# A nanobody against a plant phosphatase domain

The nanobody covers a hydrophobic strand and neighbouring helices and loops on its target, the FCP1 homology domain of Arabidopsis thaliana ubiquitin-like domain-containing CTD phosphatase. All structures and binding changes here are computed predictions, not measurements.

Target sequence: CRQGKKLLVLDIDYTLFDHRSTAENPLQLMRPYLHEFLTAAYAEYDIMIWSATSMKWVELKMTELGVLNNPNYKVTALLDHLAMITVQSDTRGIFDCKPLGLIWALLPEFYNPGNTIMFDDLRRNFVMNPQNGLTIKPFRKAHANRDTDQELVKLTQYLLTI

Starting binder: EVQLVESGGGLVQAGGSLRLFCAASGFTVSEAGMSWLRQAPGKRREWVALITLVGSTNYADSVKDRFTISRDNAKNTVSLQMNSLKPEDTAIYFCARGPRGIILIPRPTPAYWGQGTQVTVSS

The two are predicted to dock like this:
């Protein structure tokens, strides 16, 4: 954790990586401009990865994509499905979500609602903190879409203006 | 109920080796980030080593290349091999687990820890 930095919390599946397509090289399924995006974000943001999958899979994916050992930025934390909570909605039933309050309670000297943003392709994941979430266009069909997807470039510009 | 029980501490001469063990119950050691911390007399508790779920390891600079953290999933234990021990390594050593569902990098924030085991390195 770096004093005075904001916090960026990122989903993996369909946000940074197409987990449904197949490829011999997992880098072919990585969303374009991922490392440039994280490098640029790291100037003003600490970076956390929060996925609804298992921690073992999270670490493996982030290692395979060169995220955990990148020389240009650092990942502050990995969170998995065990950090999610189950909520009940009168209209949507029972589902799991990613409560940012967990992070704020654990690291109150660094992060709070005023300096945290979450990118996730599923709006329901930030239902507990709707003012802190931005719904991201999902990165699907990587083989068809990787040559044209510019979403992380646009999000880089967004993070640098706010 | 989460419990961590450290063992293997004792008195050893400088330059010697010692292996600490941590027996975990109430959870599986492969499902959490596991770490060792130590507290020397009159000092704050400090981080020593971390092993992640995939087996990646991190060490404090003061113990790097002398200490090795490892995990035995079959016995549900974590261990710390300590080589080339120095008098400044004298401390109570604690096995610790991080919060559920989160691993802080490189320095864990422990949520559970044991009673500790005393290591004394004589000159």

Numbering runs sequentially along each chain, without an antibody scheme. The binder's CDR2 loop meets target Met55, Lys56 and Glu59, while CDR3 pairs backbone to backbone with target Thr76, Leu78 and Asp80. Each step makes substitutions in the parent, the best binder so far.

## Step 1

Is this binder improved by Leu53→Pro, Ile102→Leu and Ile103→Leu? It appears so: predicted binding rises greatly, and this becomes the parent.

Pro53, lacking a backbone NH, loses the hydrogen bond to target Glu59. Leu102 keeps target Leu79 but leaves Ala77 and Leu106, Leu103 preserves the old contacts, and binder Val54 gains target Leu60. These shifts do not readily explain the gain.

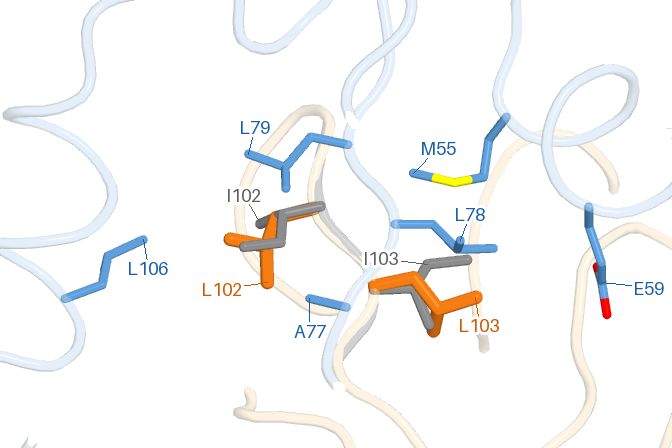
Ile102→Leu and Ile103→Leu, with old side chains gray and new ones orange, near target Met55, Leu78 and Leu79 in blue. Each close-up shows one of several predicted models, with close polar atoms joined by dashes; only those that persist from model to model count as bonds in the text.

## Step 2

How does the variant with Val54→Leu and Pro99→Glu fare against the parent? About equally in the prediction, so the parent stays.

Leu54 keeps valine's partners, and Glu99 rests against target Leu106 as proline does. Binder Ser56 adds a hydrogen bond to target Glu59 and binder Leu103 packs against target Leu78, without net benefit.

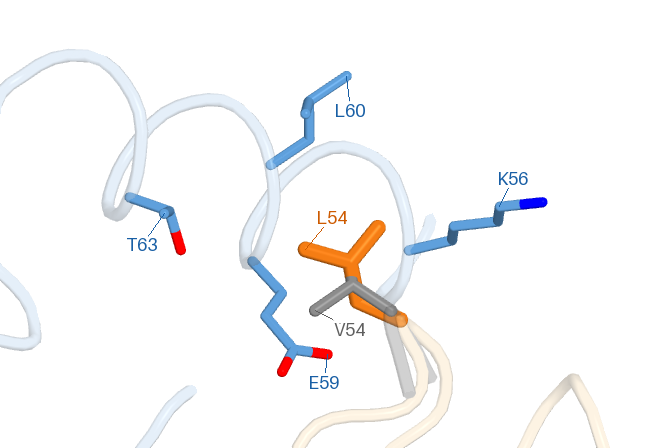
Val54→Leu beside target Lys56, Glu59, Leu60 and Thr63.

## Step 3

Would you agree that Val54→Leu alone makes a better binder? Yes, it is predicted to bind better and is carried forward.

Both residues touch target Lys56, Glu59 and Leu60, so the longer leucine may simply fit this helix more snugly. By comparison, Pro99→Glu seems to cancel that benefit in step 2.

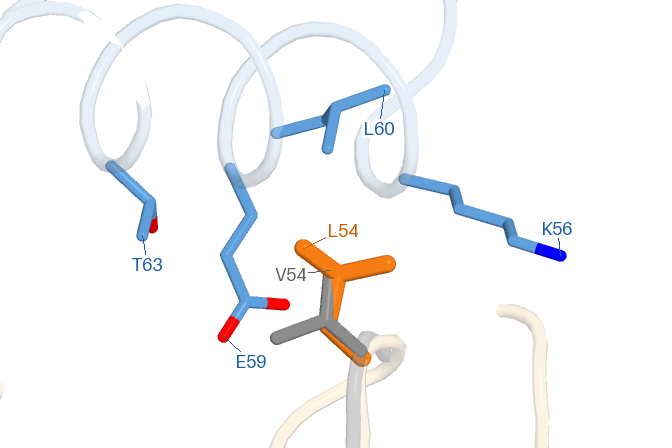
Val54→Leu against target Lys56, Glu59 and Leu60.

## Step 4

If Pro106→Tyr is introduced, is binding predicted to drop? No, it stays about level, and the parent is retained.

Tyrosine reaches target Lys74, whereas proline has no steady partner. Binder Arg107 gains a salt bridge to target Glu109, and binder Ile105 shifts its packing from target Leu78 to Val75. Extra contacts need not mean improvement.

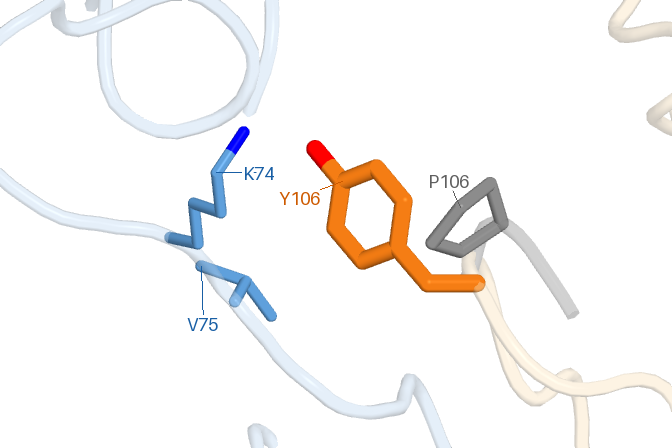
Pro106→Tyr near target Lys74 and Val75.

## Step 5

Is it true that the Leu54→Trp variant binds less tightly than the parent? True: it is predicted to bind far less tightly and is discarded.

Tryptophan leaves target Leu60 for Met55 and Leu78. Binder Thr52 loses its hold on target Glu59, and binder Pro53 loses target Lys56, suggesting that the bulky ring displaces its neighbours.

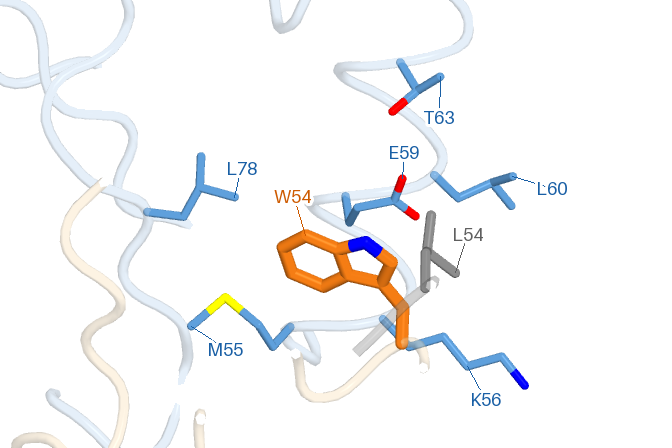
Leu54→Trp among target Met55, Glu59, Leu60 and Leu78.

## Step 6

What do Ser56→Tyr, Leu103→Tyr and Leu104→Trp do to affinity? Computed affinity decreases sharply, and none is kept.

Tyr56, like serine, only grazes target Glu59. Tyr103 adds packing against target Leu78, and Trp104 adds target Cys1 and Thr76, while binder Pro99 loses target Leu106. The larger rings may strain CDR3, but no single culprit is isolated.

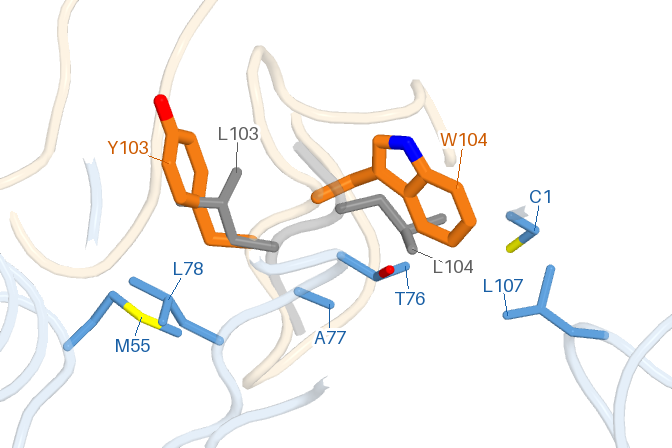
Leu103→Tyr and Leu104→Trp with target Cys1, Met55, Thr76, Leu78 and Leu107.

## Step 7

Do Leu54→Tyr, Gly101→Gln and Leu104→Asn improve the binder? It appears not; predicted binding worsens greatly, and the parent stands.

In the parent, Leu54 touches target Leu60, Gly101 bonds to target Asp80, and Leu104 covers target Leu107. The variant cannot be placed reliably, so crowding or lost hydrophobic contact is only a guess.

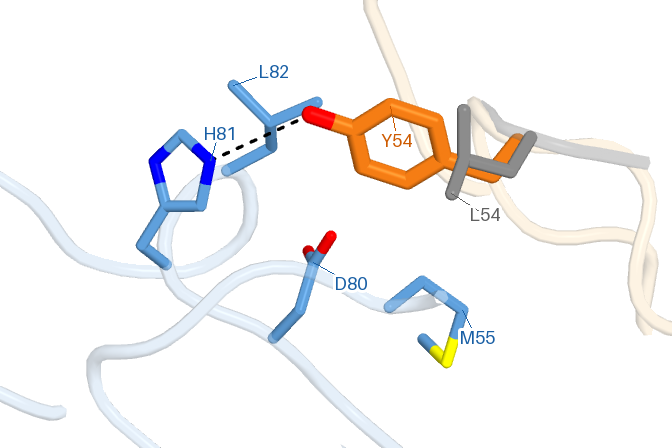
Leu54→Tyr near target Met55, Asp80, His81 and Leu82, with the old binder overlaid on the new pose.

## Step 8

How does a variant carrying Pro53→Glu, Gly101→Asn and Leu103→Ile compare with the parent? It is predicted to fare far worse and is dropped.

Its position on the target is uncertain. Glutamate might be repelled by target Glu59, or replacing glycine might disturb backbone pairing with target Asp80.

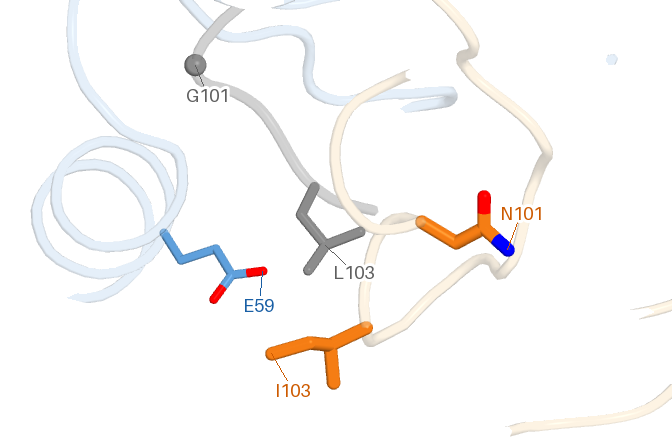
Gly101→Asn and Leu103→Ile with target Glu59, the old binder superimposed on the new pose.

## Step 9

Would you agree that Leu54→Arg, Leu102→Tyr and Ile105→Trp make a better binder? No, modelled binding is far worse, and the parent remains.

The original side chains meet target Leu60, Leu79 and Leu78, respectively. Charge and bulk plausibly suit these hydrophobic contacts poorly, though no dependable arrangement emerges to show it.

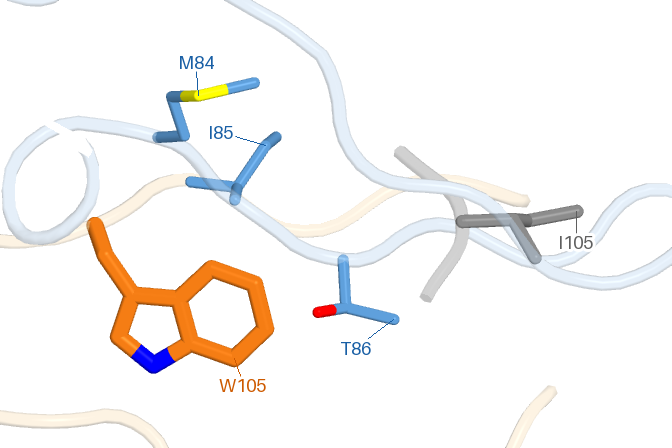
Ile105→Trp near target Met84, Ile85 and Thr86, with the old binder laid over the new pose.

## Step 10

Given Pro53→Leu, Asn58→Phe and Thr109→Asn, is binding predicted to drop? No, it is predicted to rise, and all three enter the parent.

Leu53 restores the backbone hydrogen bond to target Glu59. Position 58 still has no steady partner, and Asn109 just brushes target Leu106. The restored bond is a plausible cause, but is not tested alone.

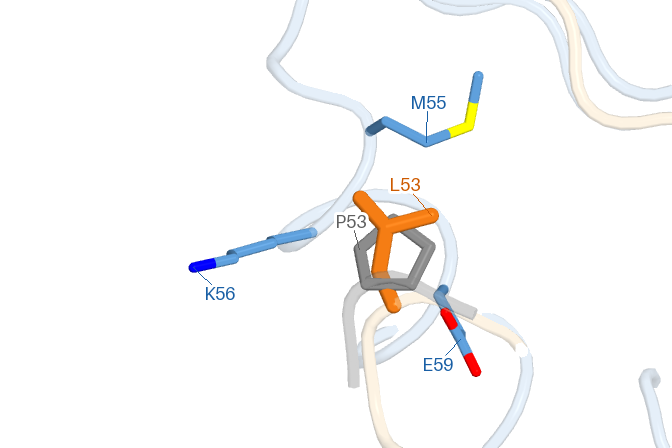
Pro53→Leu beside target Met55, Lys56 and Glu59.

## Step 11

Is it true that Ser30→Glu, Leu53→His and Ser56→Asn loosen binding? True, predicted binding is weaker, so they are left behind.

Glu30 forms a salt bridge with target Lys56 and Asn56 hydrogen-bonds to target Glu59, where the serines hardly make contact. His53, however, loses leucine's packing against target Lys56. The polar gains may not repay that loss and the cost of shedding water.

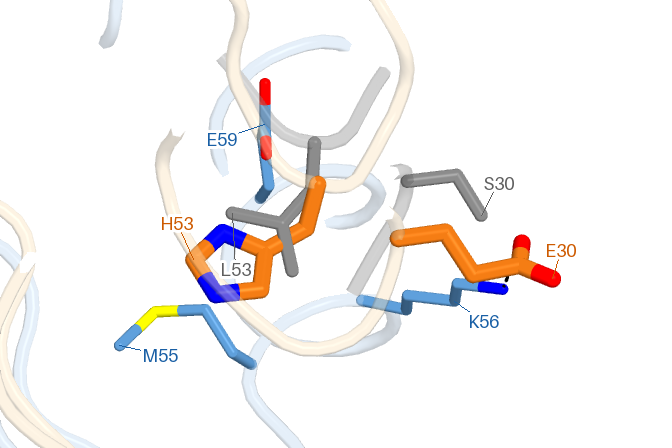
Leu53→His and Ser30→Glu near target Met55, Lys56 and Glu59.

## Step 12

How do Leu54→His and Asn109→Trp affect affinity? Predicted affinity falls steeply, and neither is kept.

His54 retains leucine's contacts and adds a hydrogen bond to the backbone of target Lys56, while Trp109 sits more fully against target Leu106. The contacts do not explain the fall.

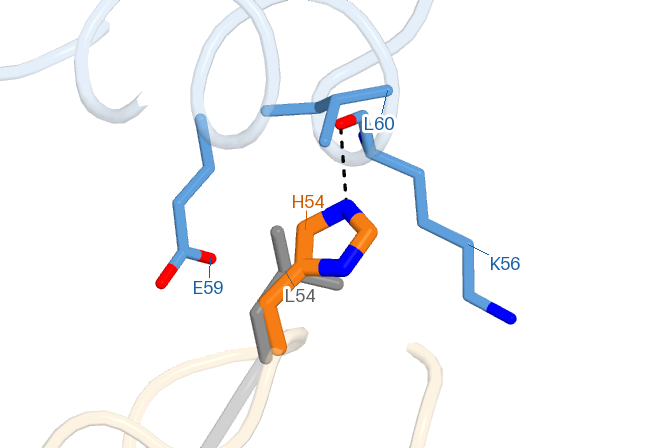
Leu54→His against target Lys56, Glu59 and Leu60.

## Step 13

Is the binder improved by Leu54→Ala, Leu103→Tyr and Asn109→Met? Apparently not; computed binding is much worse, leaving the parent unchanged.

Alanine may be too short to reach target Leu60, and tyrosine too large for leucine's place against target Met55 and Leu78. Without a trustworthy placement, both ideas remain tentative.

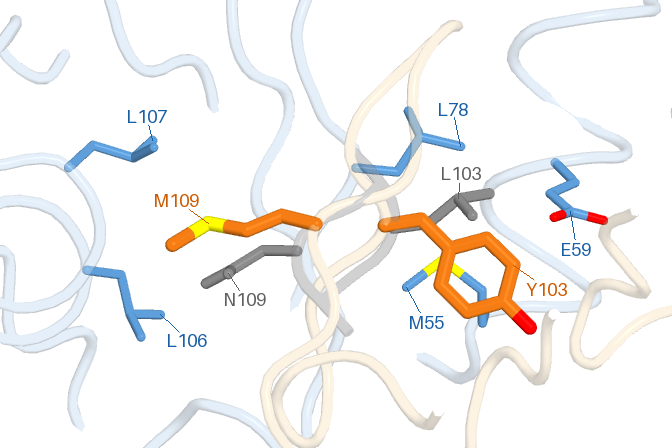
Leu103→Tyr and Asn109→Met with target Met55, Leu78 and Leu106.

## Step 14

How does the variant with Pro106→Tyr and Arg107→Val fare? It is predicted to fare better and replaces the parent.

Neither old residue has a steady partner, whereas Tyr106 meets target Lys74 and Val107 meets target Cys1. Binder Phe58 gains target Leu68, although binder Ile105 stops packing against target Leu78. Pro106→Tyr alone is neutral in step 4, so the gain may depend on Val107 or on the altered parent.

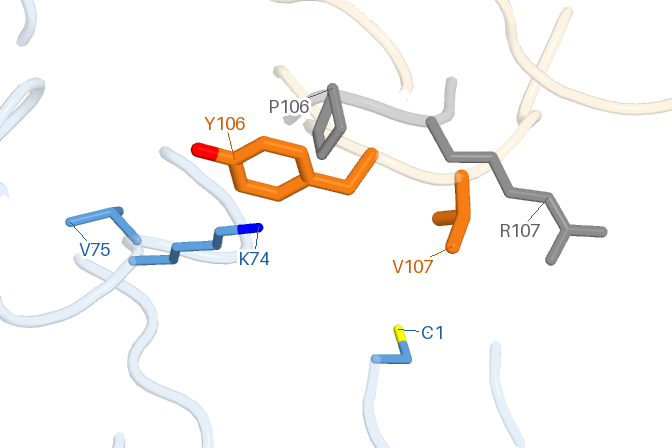
Pro106→Tyr and Arg107→Val near target Cys1, Lys74 and Val75.

## What this target wants

The step 14 design is the best overall, with far better predicted binding than the start.

Final binder: EVQLVESGGGLVQAGGSLRLFCAASGFTVSEAGMSWLRQAPGKRREWVALITLLGSTFYADSVKDRFTISRDNAKNTVSLQMNSLKPEDTAIYFCARGPRGLLLIYVPNPAYWGQGTQVTVSS

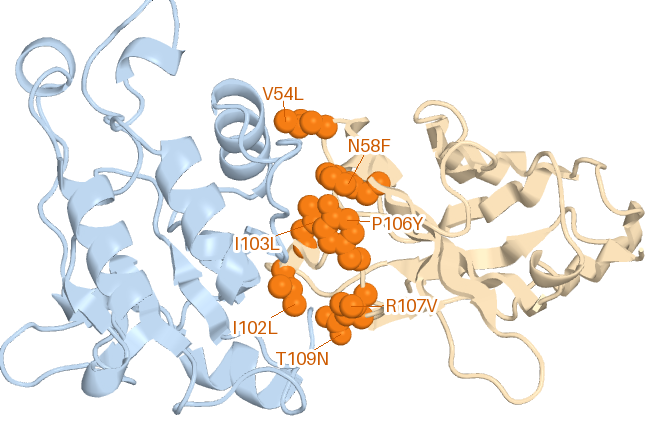
The final complex, with the target pale blue, the binder pale orange and side chains that differ from the start as orange spheres.

In CDR2, the predictions favor Thr52 and leucines at 53 and 54, which hydrogen-bond to target Glu59 while covering its helix. Leucine at 54 is the only substitution to help when tried alone.

In CDR3, they favor backbone pairing through Gly101, Leu103 and Ile105, with leucines at 102 to 104 against target Leu79, Met55 and Leu107. Binder Phe58, Tyr106 and Val107 extend the packing at the edge.

The predictions argue against tryptophan at binder position 54. Less certainly, because these changes come in groups, they also disfavor other replacements of Leu54, polar residues at 53, losing Gly101, and aromatic rings at 102 to 105.